# Designing a nanobody against a PadR family regulator

The target is a PadR family transcriptional regulator from a Candidatus Bathyarchaeota archaeon.

Target sequence: MKPELKPTVQERSLKAFLDLAILCALTDHPMTGYEINRLFLKKHRIFIGPSTIYSKLTSMERKGWIECIRNKAGRVYGLTEKGRKIAAKMADITREIQGFIRIMLKCRD

Starting nanobody, numbered sequentially along the chain: DVQLVESGGGLVQAGGSLGLSCAASGTYISNVDMGWYRQAPGKQREMVATSTYDGTLNYADSAKGRFTISRDNAKNTVYLQMNSLKPEDTAVYYCNYRFEYRGRIYSNYWGQGTQVTVSS

Computed backbone of the complex, before any changes:
């Protein structure tokens, strides 16, 4: 992959699967939205705007995947039982995503 | 990654005072439980004092009235002020970072420890 295309693909992929990436981050430890964004910057060198993170967290909370478990210094989110079940299937979900992307992006000669 | 660095240990005479501090990095302490534990040679590690995220303080009987745990969330640091020290307080003192919710321990980190030696 050419260098100038690679960073665009990584950022677009993280944003496209942001809810799943947040689930993975929360599997090990509850975090605030700020801490999640710091983790993505450290691990992937990708900055996600605060409004984008908070919008996704709100959506995931509404779907019952995560819950606010402490709010002493900002909202700390943890996985619900439903969120943990989805995270436990992440290997299968990843395989499905990879399979679809290969089909979707198969160009003909 | 969470790191805890204790400081302030040393040699002090019985009846003296010593202040310990524990600087946390890689996280914020404001939503977690922090504590001080100690381990003397040949003994099990024991709780000295804890500060829960909601502000509740707990002390071991051996520490009550002599030791004070406090925290400064802005400096991401927890302290142990030790007064009226006795030779039996001689131990390695460890800072503890703990996140527990609904009976599940999500994290439980320890510092490297700082030696406190109280001479008679």
């Amino acid at each position: 992959m050419k260098p100038e295309l690679k960073p665009t693909v990584q950022e677009r992929s993280l944003k496209a699967f942001l809810d799943l990436a947040i689930l993975c981050a929360l599997t090990d430890h509850p975090m605030t939205g700020y801490e999640i964004n710091r983790l993505f910057l450290k691990k992937h060198r990708i900055f996600i705007g605060p409004s984008t993170i908070y919008s996704k967290l709100t959506s995931m909370e509404r779907k019952g995947w995560i819950e606010c478990i402490r709010n002493k210094a900002g909202r700390v989110y943890g996985l619900t039982e439903k969120g943990r079940k989805i995270a436990a299937k992440m290997a299968d979900i990843t395989r499905e995503i990879q399979g679809f992307i290969r089909i979707m992006l198969k160009c003909r000669d | 990654d969470v790191q805890l660095v204790e400081s302030g240990g040393g040699l002090v005479q019985a009846g003296g005072s010593l202040g310990l501090s524990c600087a946390a990095s890689g996280t914020y302490i404001s939503n977690v439980d922090m504590g001080w534990y100690r381990q003397a040679p040949g003994k099990q590690r024991e709780m000295v004092a804890t500060s829960t995220y909601d502000g509740t303080l707990n002390y071991a009987d051996s520490a009550k009235g002599r030791f004070t745990i406090s925290r400064d969330n802005a400096k991401n640091t927890v302290y142990l002020q030790m007064n009226s020290l006795k030779p039996e307080d001689t131990a390695v003192y460890y800072c503890n970072y703990r996140f527990e919710y609904r009976g599940r321990i999500y994290s439980n980190y320890w510092g490297q420890g700082t030696q406190v030696t109280v001479s008679s």

All structures and binding outcomes here come from prediction, not measurement.

## The CDR3 loop

Q: Could replacing Y with F at position 101 and S with N at 107 boost the binder's affinity?

A: No, predicted binding falls sharply against the starting design, our first incumbent. Binder Y101 rests on target I69, and S107 hydrogen-bonds to target H29. The variant has no reliable placement, and either replacement could be responsible.

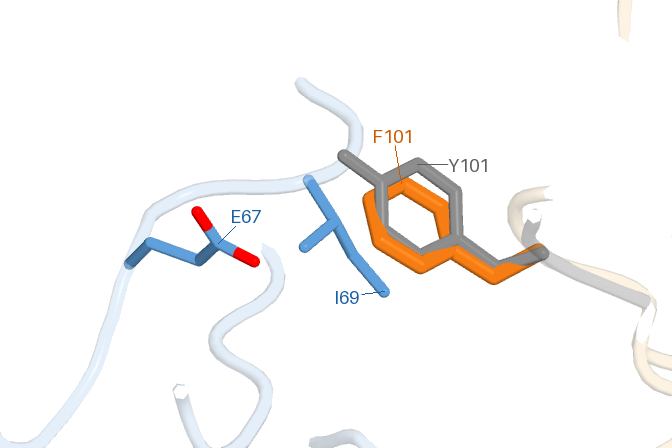
Y to F at 101, overlaid on the incumbent's pose near E67 and I69, with the old side chain gray, the new orange and target residues blue. In every panel, a dashed line is a polar contact in that particular model; the text goes by what most predictions agree on, which may be fewer bonds.

Q: Do F to D at position 99 and S to L at 107 affect binding?

A: They seem to: predicted binding weakens greatly. Binder F99 nestles among target H29, P30, I69, R70 and V76. A charged aspartate probably suits this largely nonpolar patch poorly, though leucine also removes the hydroxyl at 107. No convincing pose emerges.

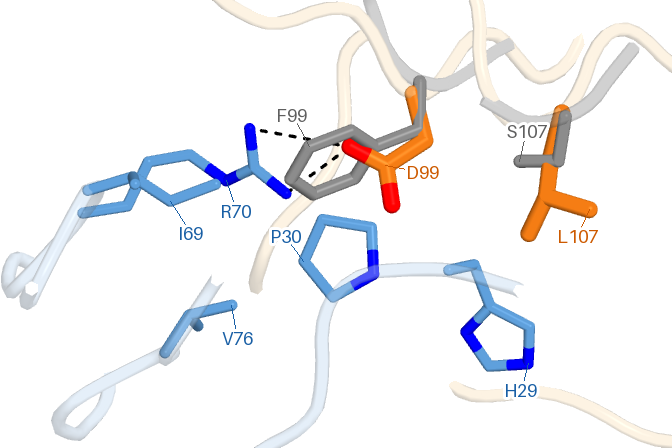
F to D at 99 and S to L at 107, with target H29, P30, I69, R70 and V76.

## CDR1 and CDR3

Q: How do Y to F at position 28 and Y to F at 101 alter the interaction?

A: The modelled interaction is diminished. These binder tyrosines lie against target Y34 and I69, respectively. Both rings lose only a hydroxyl, yet the pose becomes uncertain, which the original contacts don't explain.

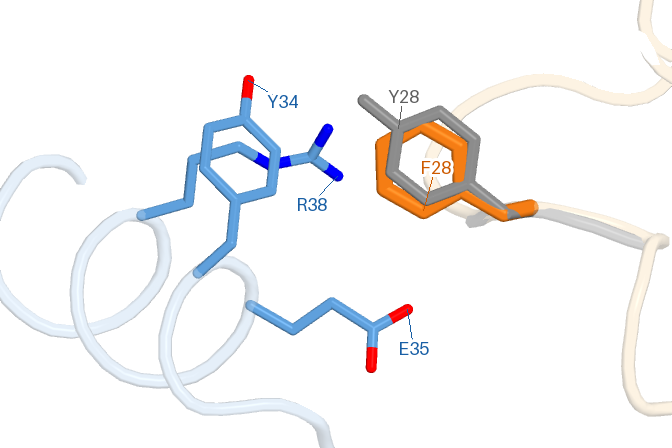
Y to F at 28, overlaid on the incumbent's pose near target Y34, E35 and R38.

Q: Do G to R at position 26 and Y to F at 28 hurt or help?

A: They hurt predicted binding, and the variant cannot be placed with confidence. Binder G26 has no stable contact to lose, although arginine adds bulk and restricts the backbone. The phenylalanine recurs from the previous step, but is never tested alone.

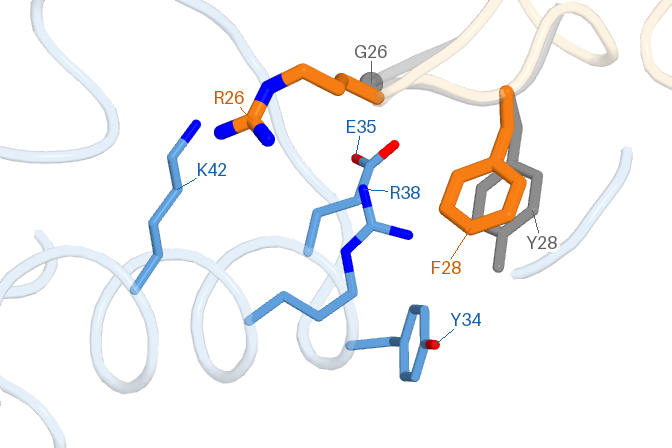
G to R at 26 and Y to F at 28, overlaid on the incumbent's pose near target Y34, E35, R38 and K42.

## Around the target's strands

Q: Does Y to W at position 101 raise binding?

A: It does in the prediction, and this variant becomes the incumbent. Where tyrosine touches only target I69, tryptophan also reaches E67 and G78. Its broader ring probably covers the strand surface more fully.

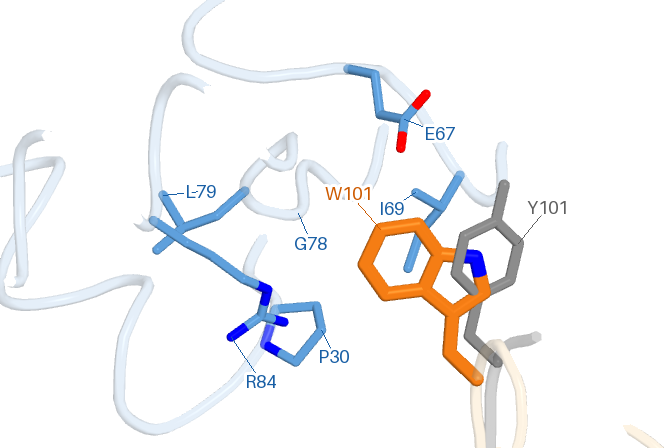
Y to W at 101, with target E67, I69, G78 and their neighbours.

Q: In which direction does R to Y at position 104 push binding?

A: Steeply downward, by prediction. Binder R104 sits near target R84, so removing a positive charge looks attractive. Yet the variant has no dependable pose, a result this contact cannot account for.

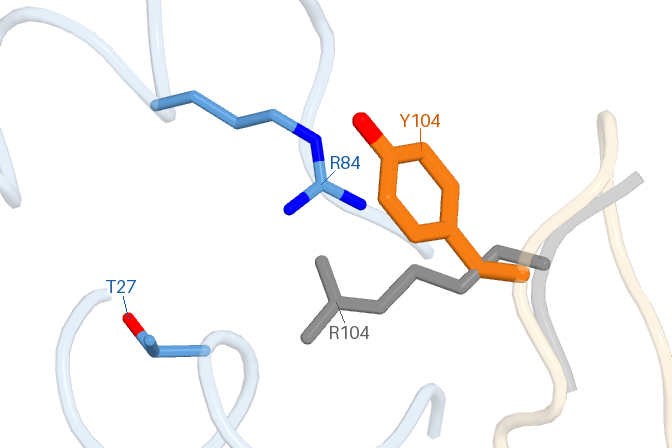
R to Y at 104, overlaid on the incumbent's pose near target T27 and R84.

Q: Could S to T at position 30 and F to A at 99 boost affinity?

A: No, expected binding drops heavily, with no trustworthy pose. Binder S30 only grazes target K72 and A73, whereas F99 fills the patch around P30, I69 and V76. Losing the ring is the likelier cause, though the pairing prevents proof.

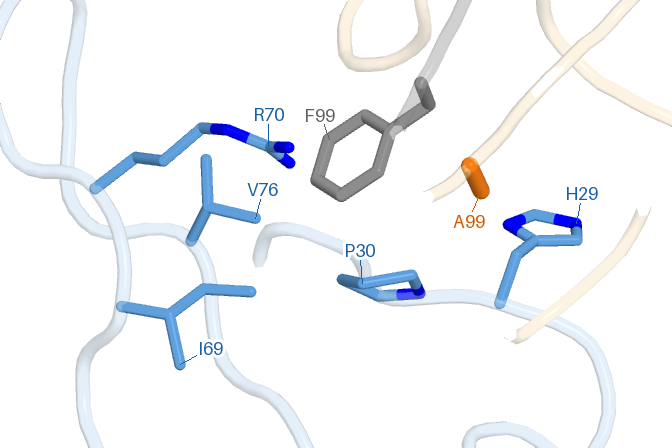
F to A at 99, with target H29, P30, I69, R70 and V76.

Q: Do F to Y at position 99 and S to A at 107 affect binding?

A: They seem to: predicted binding improves, and both are carried forward. Binder Y99 keeps the ring's contacts except target H29, against which A107 now packs in place of serine's hydrogen bond.

The pose also shifts. Binder V2 meets target H29, Y28 reaches E35, and D33 forms a salt bridge with R70. Meanwhile, binder N31 loses its hydrogen bonds to the target backbone at K72 and A73, and W101 leaves G78. Neither replacement can take sole credit.

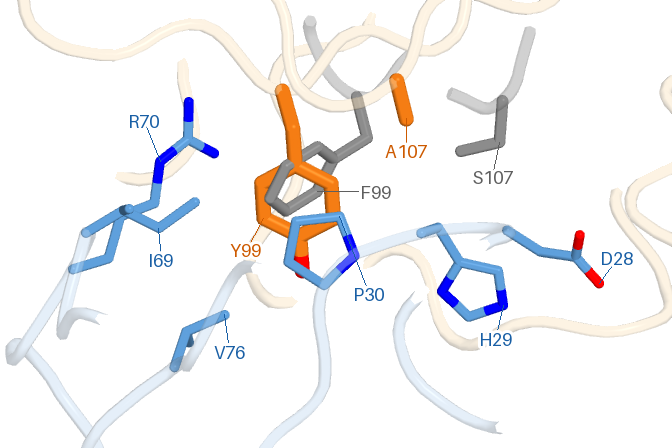
F to Y at 99 and S to A at 107, with target H29, P30, I69, R70 and their neighbours.

## Contacts from all three loops

Q: How does V to A at position 32 alter the interaction?

A: The modelled interaction is enhanced, so A32 joins the incumbent. Either side chain only brushes target R70. Elsewhere, binder T27 and Y97 gain contacts with target H29, while E100 loses a backbone hydrogen bond to R70. The smaller residue may act indirectly, letting the loops settle differently.

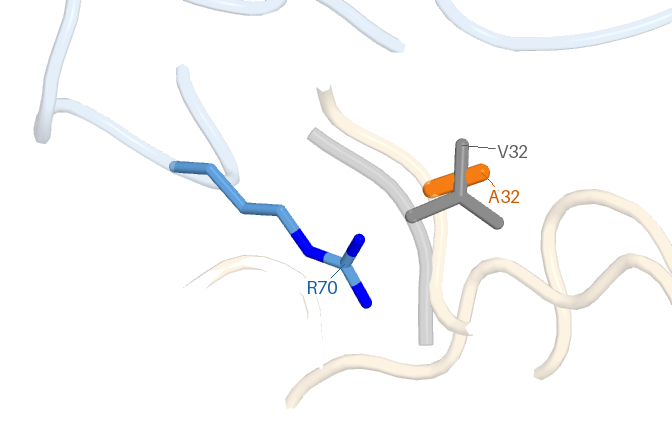
V to A at 32, beside target R70.

Q: Do Y to R at position 28 and Y to D at 109 hurt or help?

A: They hurt predicted binding badly, leaving no credible pose. Binder Y28 lies against target E35 and R38, hydrogen-bonding to the latter, while Y109 bonds to the backbone of target D28. The replacements could bring like charges together at both R38 and D28.

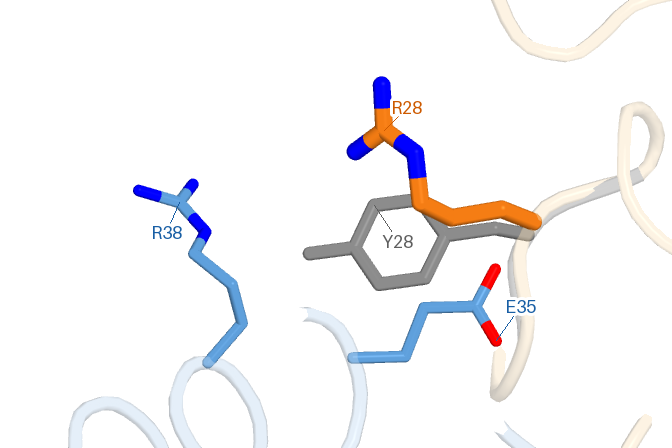
Y to R at 28, overlaid on the incumbent's pose near target E35 and R38.

Q: Do Y to W at position 53 and Y to P at 109 raise binding?

A: They don't; predicted binding is far lower and the placement uncertain. Tryptophan may be too bulky where binder Y53 leans on target R70. Proline cannot reproduce Y109's hydrogen bond to target D28 and may distort the loop.

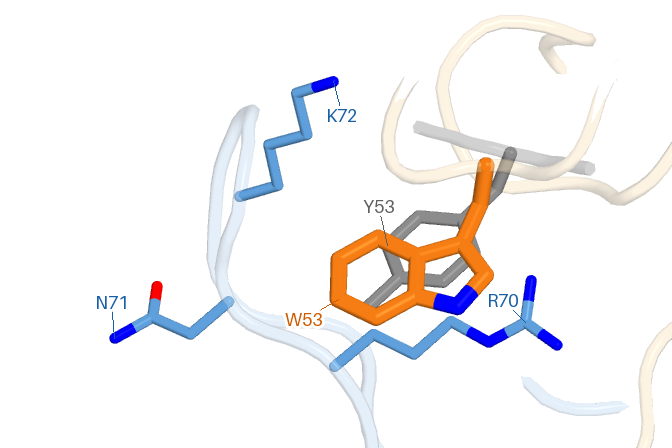
Y to W at 53, with target R70, N71 and K72.

Q: In which direction do T to F at position 27 and W to L at 101 push binding?

A: Far downward in the model, with no reliable pose. Phenylalanine lacks the hydroxyl that binder T27 can offer target H29. Leucine offers less surface than W101, which covers target E67 and I69 and hydrogen-bonds to the I69 backbone. Either loss could matter.

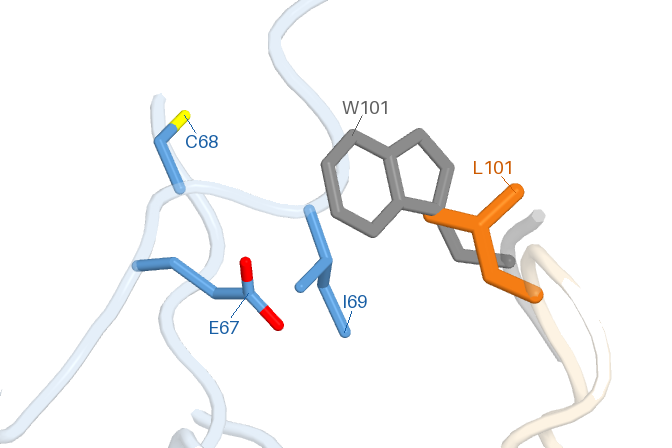
W to L at 101, with target E67, C68 and I69.

Q: Could A to D at position 32 and W to Y at 101 boost affinity?

A: No, predicted binding falls sharply and the pose is unresolved. Restoring tyrosine undoes an earlier gain on the target's strands. Aspartate may also be hard to accommodate where binder A32 scarcely reaches target R70.

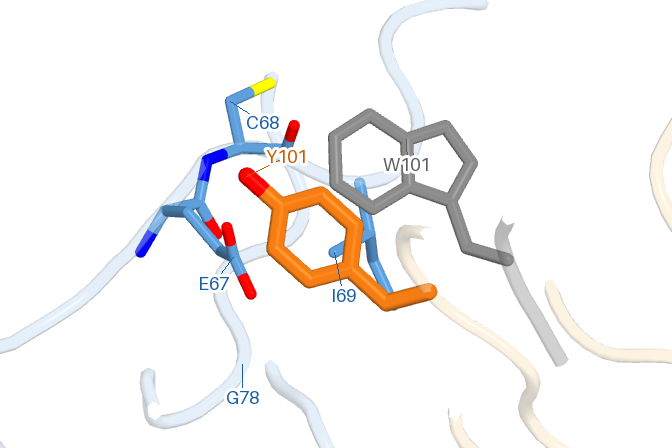
W to Y at 101, overlaid on the incumbent's pose near target E67, C68, I69 and G78.

## The rim of the interface

Q: Does R to Y at position 104 affect binding in the current incumbent?

A: It doesn't appear to: predicted binding is about level, and R104 stays. That arginine now forms a salt bridge with target E67, bonds to the L79 backbone and touches T80, while remaining near R84. Tyrosine trades these for packing and a hydrogen bond with R84, apparently an even exchange. Its earlier heavy cost suggests that context matters.

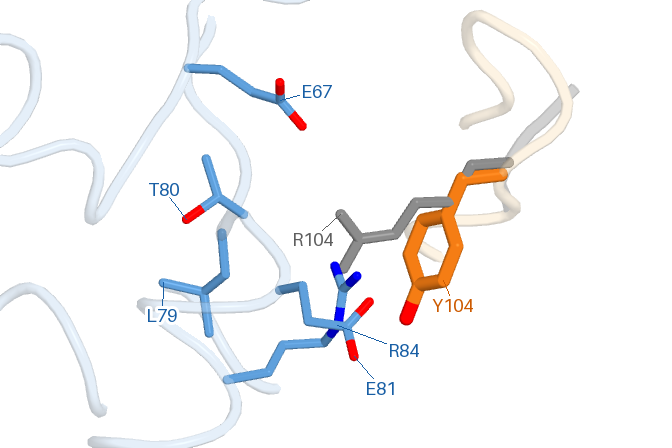
R to Y at 104, with target E67, L79, T80, E81 and R84.

Q: How do Y to S at position 97 and A to Q at 107 alter the interaction?

A: The predicted interaction is greatly diminished. Both original residues press on target H29, whereas S97 makes no lasting contact and Q107 only skims H29 and P30. Binder T27 also loses H29, and W101 loses its bond to the I69 backbone. New contacts from binder Y28 and Y53 apparently cannot compensate.

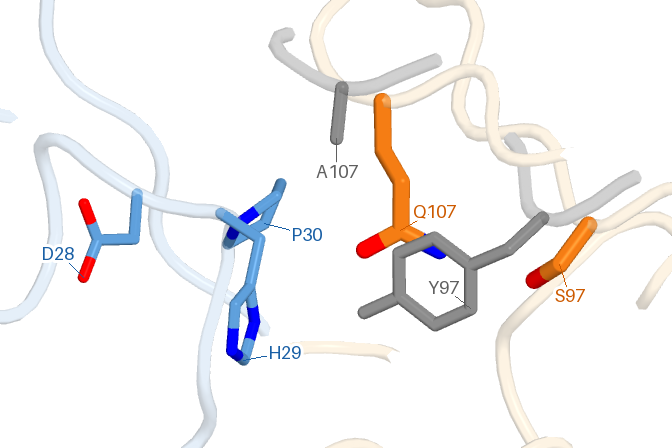
Y to S at 97 and A to Q at 107, with target D28, H29 and P30.

Q: Does Y to D at position 28 hurt or help?

A: Neither: predicted binding hardly moves, and the incumbent stays. Aspartate gives up tyrosine's contacts with target E35 and R38 and sits near E35's like charge. This tolerance suggests those contacts contribute little in the present pose.

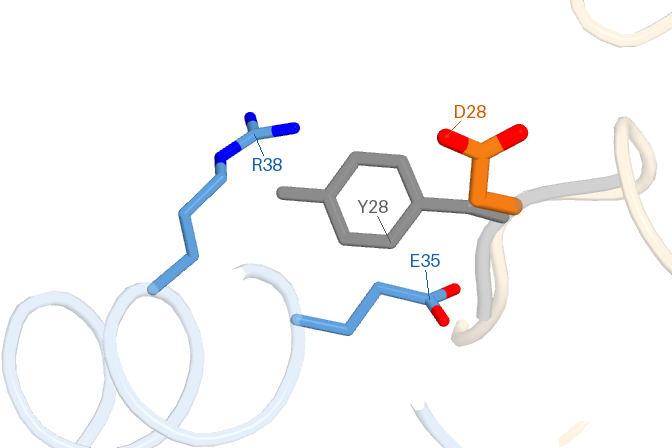
Y to D at 28, with target E35 and R38.

## What the target wants

The best design carries V to A at 32, F to Y at 99, Y to W at 101 and S to A at 107. Its modelled interface is confident, and its predicted binding far exceeds the starting design's.

Final sequence: DVQLVESGGGLVQAGGSLGLSCAASGTYISNADMGWYRQAPGKQREMVATSTYDGTLNYADSAKGRFTISRDNAKNTVYLQMNSLKPEDTAVYYCNYRYEWRGRIYANYWGQGTQVTVSS

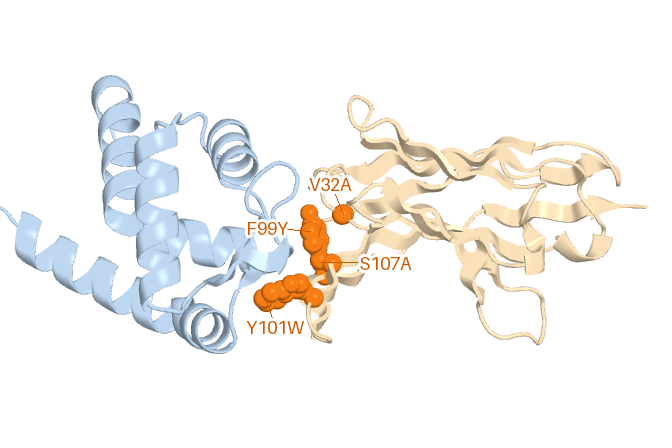
The final complex, with the target pale blue, the binder pale orange and side chains that differ from the start as orange spheres.

The predictions favor aromatic cover over the target's strands and neighbouring P30: tyrosine at binder position 99, tryptophan at 101 and the unchanged Y106. They also favor close packing around target H29 from binder T27, Y97 and a small A107, along with alanine at 32. Binder D33 and Y53 engage target R70, and Y109 bonds to the backbone of target D28.

In the final design, predictions tolerate aspartate at 28 or tyrosine at 104, without a gain. They argue against losing the ring at 99, shrinking 101, stripping the contacts around target H29, or putting aspartate or proline at 109, although most of these warnings rest on paired replacements.